Reading the mutations in a nanobody designed against AWN

The target is the CUB domain of the carbohydrate-binding protein AWN from the pig, Sus scrofa.

Target sequence: CGGVLRDPPGKIFNSDGPQKDCVWTIKVKPHFHVVLAIPPLNLSCGKEYVELLDGPPGSEIIGKICGGISLVFRSSSNIATIKYLRTSGQRASPFHIYYYAD

Starting nanobody, numbered straight along the chain: EVQLVESGGGLVQPGRSLTLSCAASGFNFSRSSMGWYRQAPGKQRELVAAIYLTVTNYADSVKGRFTISRDNAKNSIYLQMNSLRPEDTALYYCAASELGGGLKNYWGQGTQVTVSS

This is the structural model for those sequences.
């Protein structure tokens, strides 16, 4: 899971696998912005969540998502990061997040 | 106090148009993903359209017929609904996801749209 994604449009798919935090960094061409379309995530709140970062890993966390409503977001630069985190023993809930360049 | 106030619902004939409005207050509108959701009787609430800054996302069932927009000066979003069909009949909700640190979600009370002869 995780990695650097450079070829929008595309999607991120999370599935149950080896226990590990997953980090996807989406990089688009300079002067373009990353657009994320996030469907309602049906995660186990308190035990797993997604962090949305405006930039590379280590950037400002602009949202922690475990459920809720659909969300569309446009990054301020050409980079956005999605982190999936879960507690030990929690099976990963499957989900998709869609990304494209703007 | 957070408020999302919907208006513009009503009864219309198939093929006609309506514009829904949602006025927002009590949260950071500029840092929020805003959207319209709907719930028909006996169905789950579903996304209709979402907007953040200038970017939008639409449900497949409304693409080409509905347009979401925002007016930052009025802290408002709108839904232009064209070519209405009976299956668009639902309670339409305005919703917001305020970004920053922890994500906060807010819902309006809803406005009824009924499409029938």
């Amino acid at each position: 899971c995780g990695g650097v994604l450079r070829d929008p449009p595309g999607k991120i798919f999370n599935s149950d696998g080896p226990q590990k935090d997953c980090v996807w960094t989406i990089k688009v061409k300079p002067h373009f912005h990353v657009v994320l379309a996030i469907p309602p995530l049906n995660l186990s709140c308190g035990k797993e969540y997604v962090e949305l970062l405006d930039g590379p890993p280590g950037s400002e966390i602009i949202g922690k998502i475990c459920g809720g409503i659909s969300l569309v977001f446009r990054s301020s630069s050409n980079i956005a990061t999605i982190k999936y985190l879960r507690t030990s023993g929690q099976r990963a809930s499957p989900f998709h997040i869609y990304y494209y360049a703007d | 106090e957070v408020q999302l106030v919907e208006s513009g619902g009503g009864l219309v004939q198939p093929g006609r148009s309506l514009t829904l409005s949602c006025a927002a207050s009590g949260f950071n509108f500029s840092r929020s993903s805003m959207g319209w959701y709907r719930q028909a009787p006996g169905k789950q609430r579903e996304l209709v359209a979402a907007i953040y800054l200038t970017v939008t996302n639409y449900a497949d069932s409304v693409k080409g017929r509905f347009t979401i927009s925002r007016d930052n000066a009025k802290n408002s979003i709108y839904l232009q609904m064209n070519s209405l069909r009976p299956e668009d009949t639902a309670l339409y909700y305005c919703a917001a996801s305020e970004l920053g640190g922890g994500l906060k979600n807010y819902w309006g009370q809803g406005t009824q749209v009924t499409v029938s002869s």

Every structure and outcome here is a computed prediction, with no assay behind it.

Suppose someone claims that T54->Q, in the nanobody's CDR2 loop, makes a better predicted binder than the starting design. Do you agree? You should disagree, since it is predicted to bind worse. T54 only grazes the target's R74, and with the longer glutamine there is no reliable model of the complex. So faint a contact does not explain the loss. The starting design remains the parent, the best design so far and the one on which the next candidate is built.

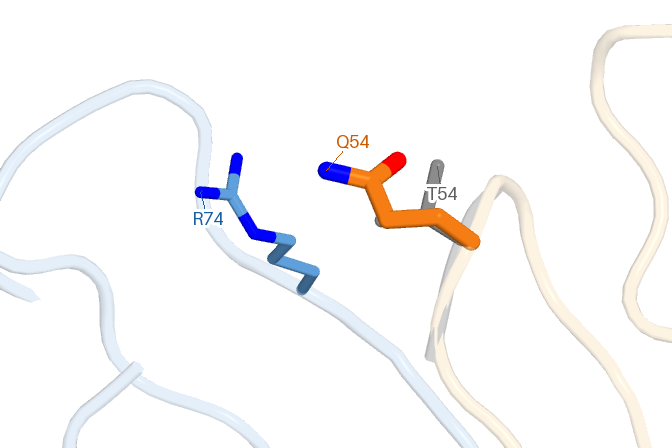
T54->Q is shown beside target R74, with the old side chain in gray, the new one in orange and the target in blue. Throughout, dashed lines are the polar contacts of just the one model drawn; a bond that most other predictions lack is treated as absent in the text.

Is L103->V, in CDR3, an upgrade over the parent in predicted binding? No, it is a sideways move. L103 makes only glancing contact with the target's G63, K64 and I65. The shorter valine settles against G63 and I65, and its backbone forms a hydrogen bond with that of K64. Elsewhere, the salt bridge between binder R31 and target E60 disappears, so gain and loss may cancel. The mutation is set aside.

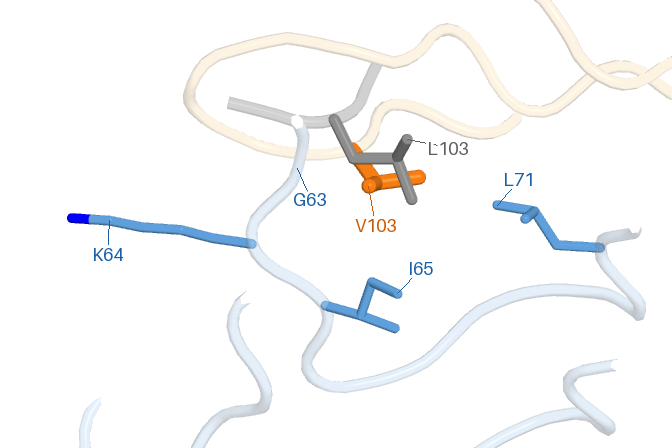
L103->V is shown with target G63, K64, I65 and L71.

Would you expect the S33->T candidate, altered in CDR1, to bind more tightly or more loosely than the parent? More loosely, according to the prediction. S33 rests against target L71 and makes a hydrogen bond to the backbone of target V72. Threonine keeps the hydroxyl but adds a methyl group, which may not fit so close to the target's strand. That is an inference, because the candidate's placement is uncertain. Serine stays.

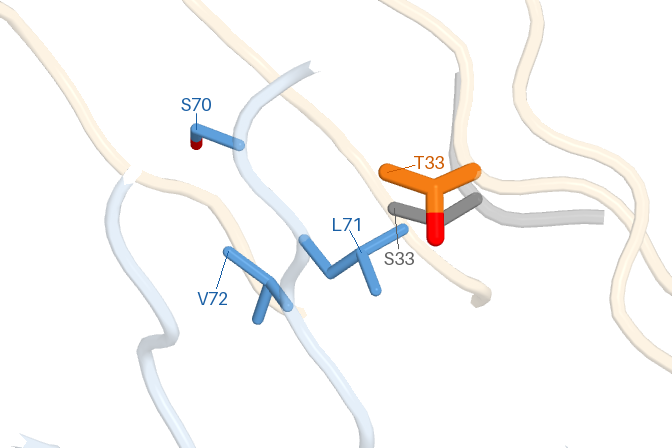
S33->T is shown with target S70, L71 and V72.

Do you agree that G100->I, in CDR3, gives a better binder than the parent? The prediction disagrees, rating it far worse. G100 makes a backbone-to-backbone hydrogen bond with target I62, and no dependable binding geometry emerges with isoleucine. Glycine allows close approaches and backbone angles that a branched residue resists, and the loop plausibly needs that freedom here. The parent keeps G100.

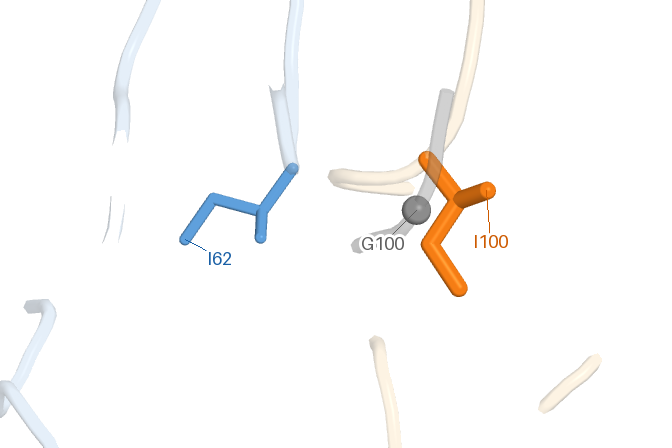
G100->I is shown next to target I62.

Does N57->S, in CDR2, count as an upgrade? No, it is a large downgrade in predicted binding. N57 lies against target V72, and the shorter serine may fail to reach it. The candidate cannot be positioned with any certainty, however, and that contact alone hardly accounts for so large a drop. Asparagine is retained.

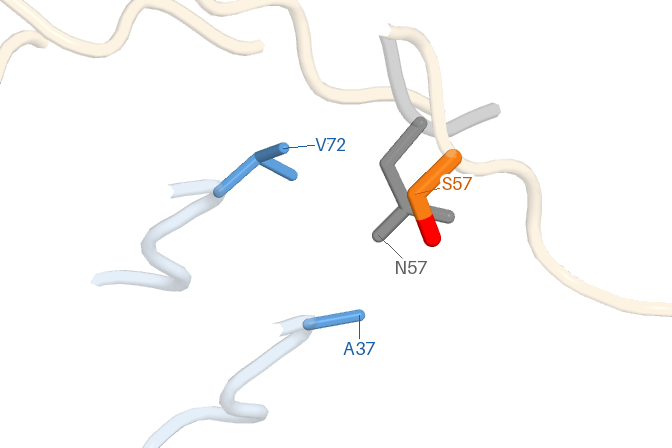
N57->S is shown with target A37 and V72.

Can you tell whether L99->V, in CDR3, tightens or loosens the nanobody's hold? It is predicted to loosen it greatly. L99 presses against the ring of target F73, a good match between two hydrophobic side chains. Valine is also hydrophobic, but it is shorter and branches nearer the backbone, so it may fall short of the ring. There is no trustworthy structure of the candidate to check this against, and the parent is unchanged.

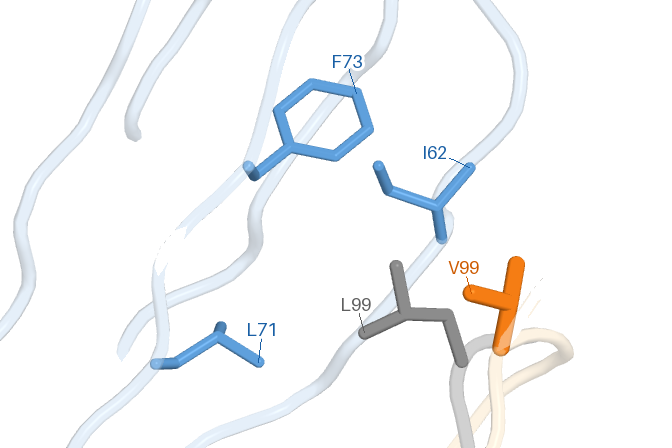
L99->V is laid onto the parent's pose, with target I62, L71 and F73.

What of the claim that a larger side chain at the same position, L99->W, makes a better binder? It does not hold, as predicted binding is far worse. Tryptophan offers plenty of nonpolar surface, yet the leucine's contact with target F73 gives way to an unresolved interface. With both a smaller and a larger hydrophobic residue faring badly, this spot appears to select for shape. Leucine stays.

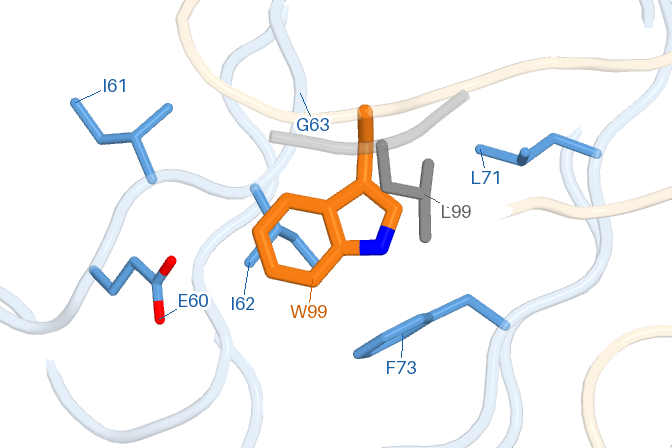
L99->W is laid onto the parent's pose, among target residues that include E60, I62, L71 and F73.

Is G102->W, further along CDR3, an upgrade over the parent? Yes, it is a large upgrade in predicted binding. G102 has no consistent contact with the target, whereas W102 lies against the target's Y49, K64 and C66. A broad indole ring suits a patch made of an aromatic ring, a lysine's hydrocarbon stem and a cysteine. The flanking binder residues G101 and L103 also gain backbone hydrogen bonds to the backbone of target K64, which suggests that the tryptophan anchors the loop along that strand. This candidate becomes the parent.

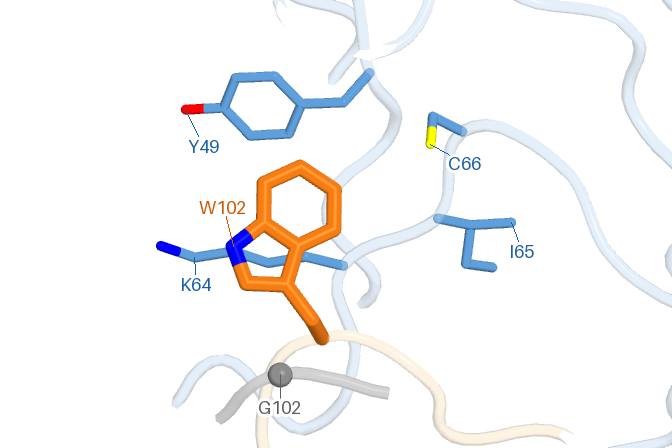
G102->W is shown with target Y49, K64, I65 and C66.

On this new parent, would you say that L99->N gives tighter or looser binding? Far looser, the prediction says. Asparagine is close to leucine in size and branching, but it offers target F73 a polar amide where there was hydrocarbon, and the modelled complex becomes unreliable. Taken together, the substitutions here suggest that binder position 99 needs both leucine's shape and its nonpolar character. The mutation is dropped.

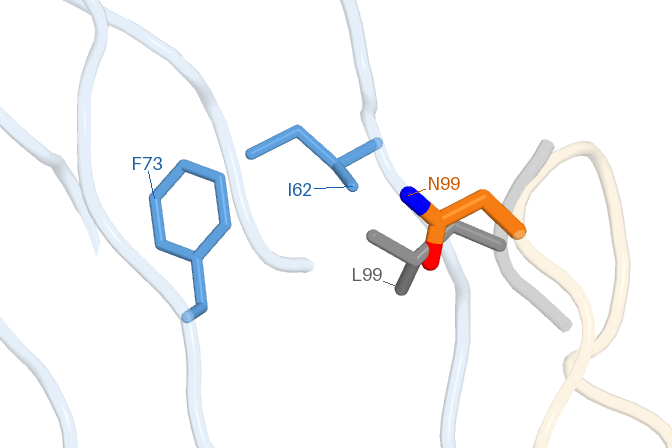
L99->N is shown with target I62 and F73.

Would you accept the claim that V55->A, in CDR2, improves on the parent? You should, because it is predicted to bind better. Alanine touches the same target residues as valine, V35 and R74, and the differences appear nearby. Binder A50 now meets target V72, and binder T54 gains a hydrogen bond to R74. Removing two methyl groups probably lets CDR2 sit more snugly on the target's strands. The mutation is carried forward alongside W102.

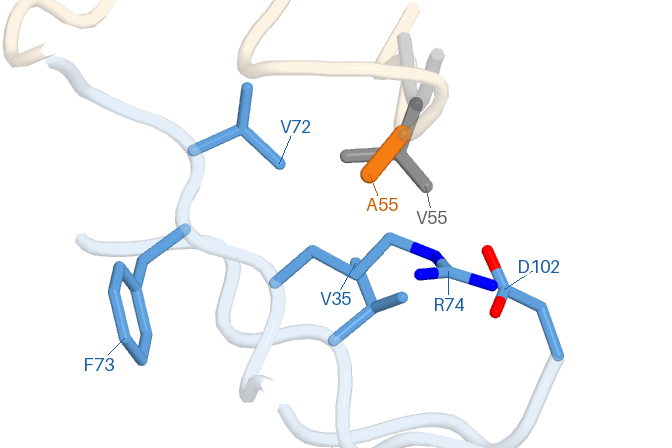
V55->A is shown with target V35, V72, F73, R74 and D102.

With A55 and W102 in the nanobody, is L103->V an upgrade? Yes, this time predicted binding improves. The parent's L103 already touches target I65 and shares a backbone hydrogen bond with target K64. Valine keeps both and adds contact with target G63, while binder S97 comes to rest on target L71. The same mutation made little difference in the starting design, where it came with the loss of a salt bridge. No such loss appears here, and a loop held by W102 may be better placed to use the compact side chain. V103 joins the parent.

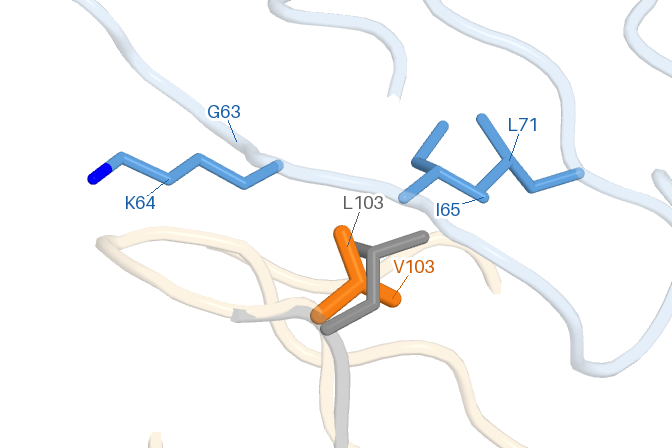
L103->V is shown near target G63, K64, I65 and L71.

Does the W102->A candidate hold the target more tightly or more loosely than this parent? More loosely, as modelled. W102 now spans the target's Y49, K64, I65 and C66, whereas alanine merely brushes K64. This suggests that the value of the position lies in the surface the ring covers, beyond any effect of simply replacing glycine. Tryptophan is kept.

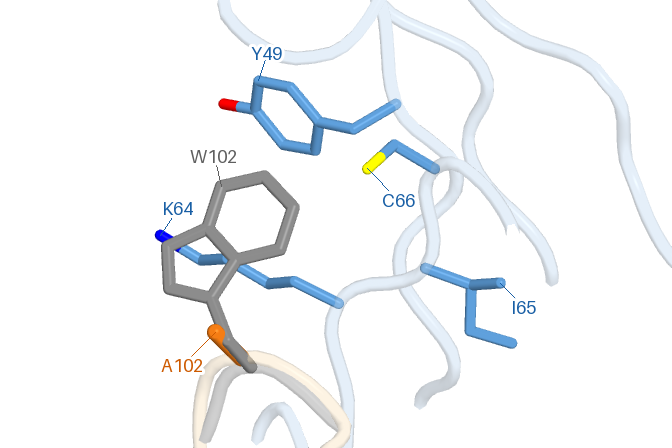
W102->A is shown with target Y49, K64, I65 and C66.

If you are told that L53->W, in CDR2, makes a better binder, should you agree? No, the two designs are predicted to be about equal. L53 leans on target R74, and the tryptophan finds no lasting contact with the target. Losing the leucine's contact seems to cost little, and the extra aromatic surface apparently goes unused. The parent keeps L53.

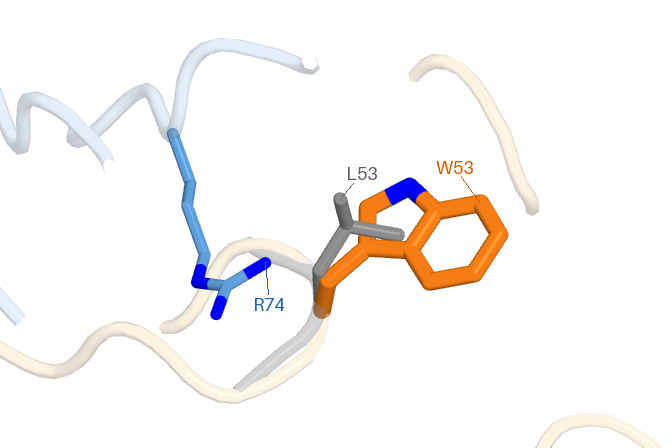
L53->W is shown with target R74.

Is W102->L a step up from the parent? No, it is a step down in predicted binding. Leucine still sits against target K64, but it gives up the tryptophan's contacts with Y49, I65 and C66. Being hydrophobic appears to be insufficient here, as the patch seems to call for a wide, flat side chain. W102 remains.

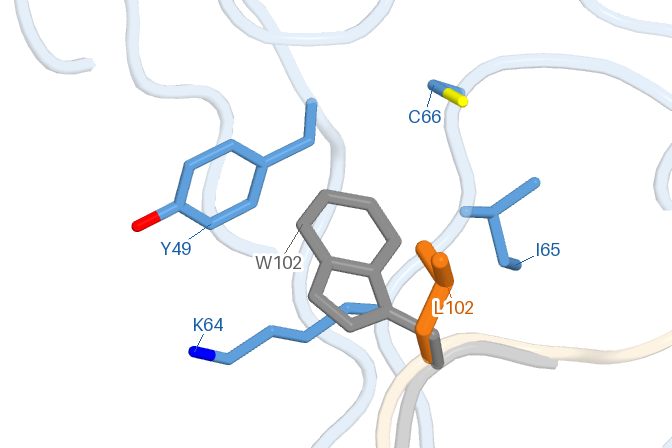
W102->L is shown beside target Y49, K64, I65 and C66.

Could you say whether the W102->D candidate binds more tightly or more loosely than the parent? It is expected to bind more loosely. Aspartate could in principle pair with the positive charge of target K64, but it only skims that residue and forms no salt bridge in the model. The contacts with target Y49, I65 and C66 are gone. As with alanine and leucine, lost coverage is the simplest reading, and the parent stands.

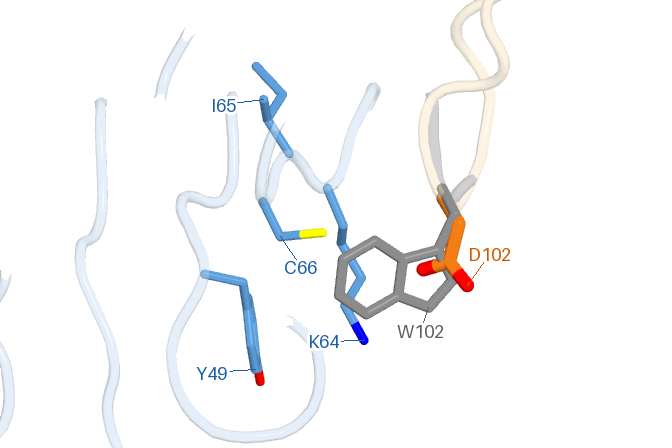
W102->D is shown among target Y49, K64, I65 and C66.

Do you agree that T54->Q, made on the current parent, yields a better binder? The prediction disagrees and puts it about level. T54 now makes a hydrogen bond to target R74, and glutamine trades that bond for packing against the same arginine, perhaps an even exchange. This mutation was unfavorable in the starting design, so its effect depends on the rest of the nanobody, and a better anchored interface may absorb it more easily. Threonine is retained.

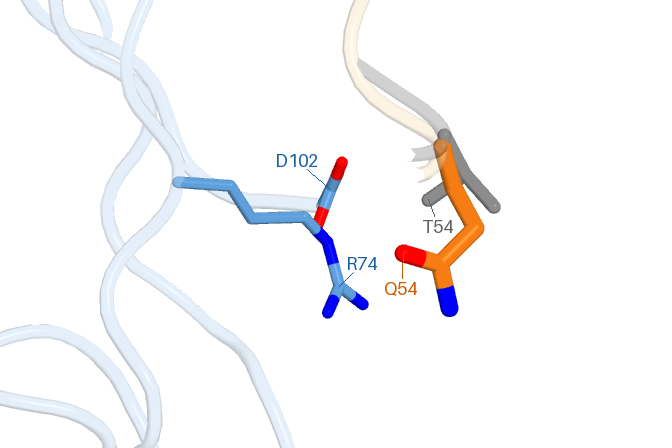
T54->Q is shown with target R74 and D102.

Is Y52->F, in CDR2, an upgrade over the parent? No, in predicted binding it is a sideways move. Phenylalanine lies across the target's V72, F73 and R74 just as tyrosine does. The ring therefore seems to supply the contact, with little help from the hydroxyl. The parent keeps Y52.

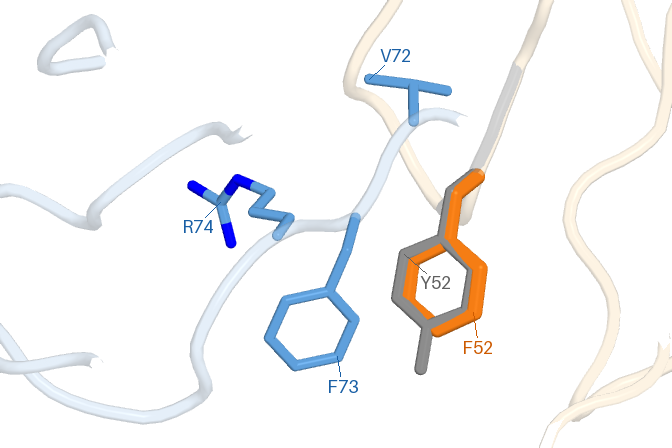
Y52->F is shown with target V72, F73 and R74.

The best design overall is the starting nanobody with V55->A/G102->W/L103->V. It is predicted to bind far better than the start, and its interface is modelled with confidence.

Its sequence: EVQLVESGGGLVQPGRSLTLSCAASGFNFSRSSMGWYRQAPGKQRELVAAIYLTATNYADSVKGRFTISRDNAKNSIYLQMNSLRPEDTALYYCAASELGGWVKNYWGQGTQVTVSS

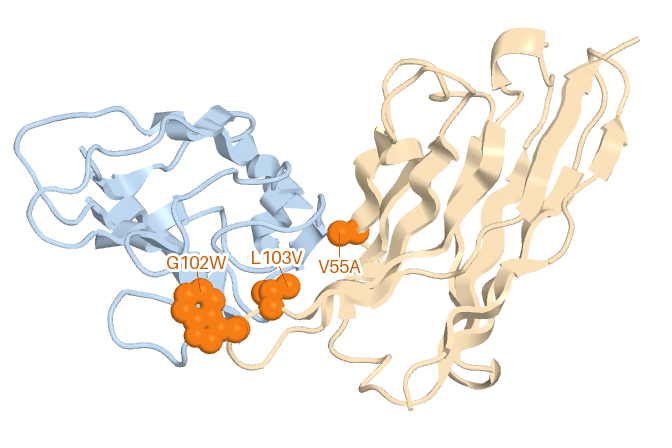
The whole final complex is shown with the target in pale blue, the binder in pale orange and the side chains that differ from the start as orange spheres.

Against this target, the predictions favor a CDR3 that pairs its backbone with the strand running from target I62 to I65. Binder G100 bonds to I62, while G101 and V103 bond to K64. The largest gain comes from tryptophan at binder position 102, which covers target Y49, K64, I65 and C66 as alanine, leucine and aspartate do not. Around it, the predictions prefer leucine at 99 against target I62 and F73, glycine at 100 and, with A55 and W102 present, a compact valine at 103.

On the CDR2 side, they favor a small alanine at binder position 55 against target V35 and R74, and they accept either tyrosine or phenylalanine at 52 across target V72 to R74. Binder S33 and N57 are best kept, although the contacts leave the role of N57 unclear. Positions 53 and 54 tolerate the substitutions tried in the best design but gain nothing from them. Framework residues Y37, L47 and W107, along with N105 of CDR3, meet the target loop at I69 and S70, though no candidate tests them.

The changes the predictions argue against are added bulk where the binder bonds to the target's backbone at 33 and 100, a different size or polarity at 99, serine at 57 and a smaller side chain at 102. A large aromatic residue is favored where the target offers a broad surface for it to lie on, while the close-fitting positions do best with small side chains.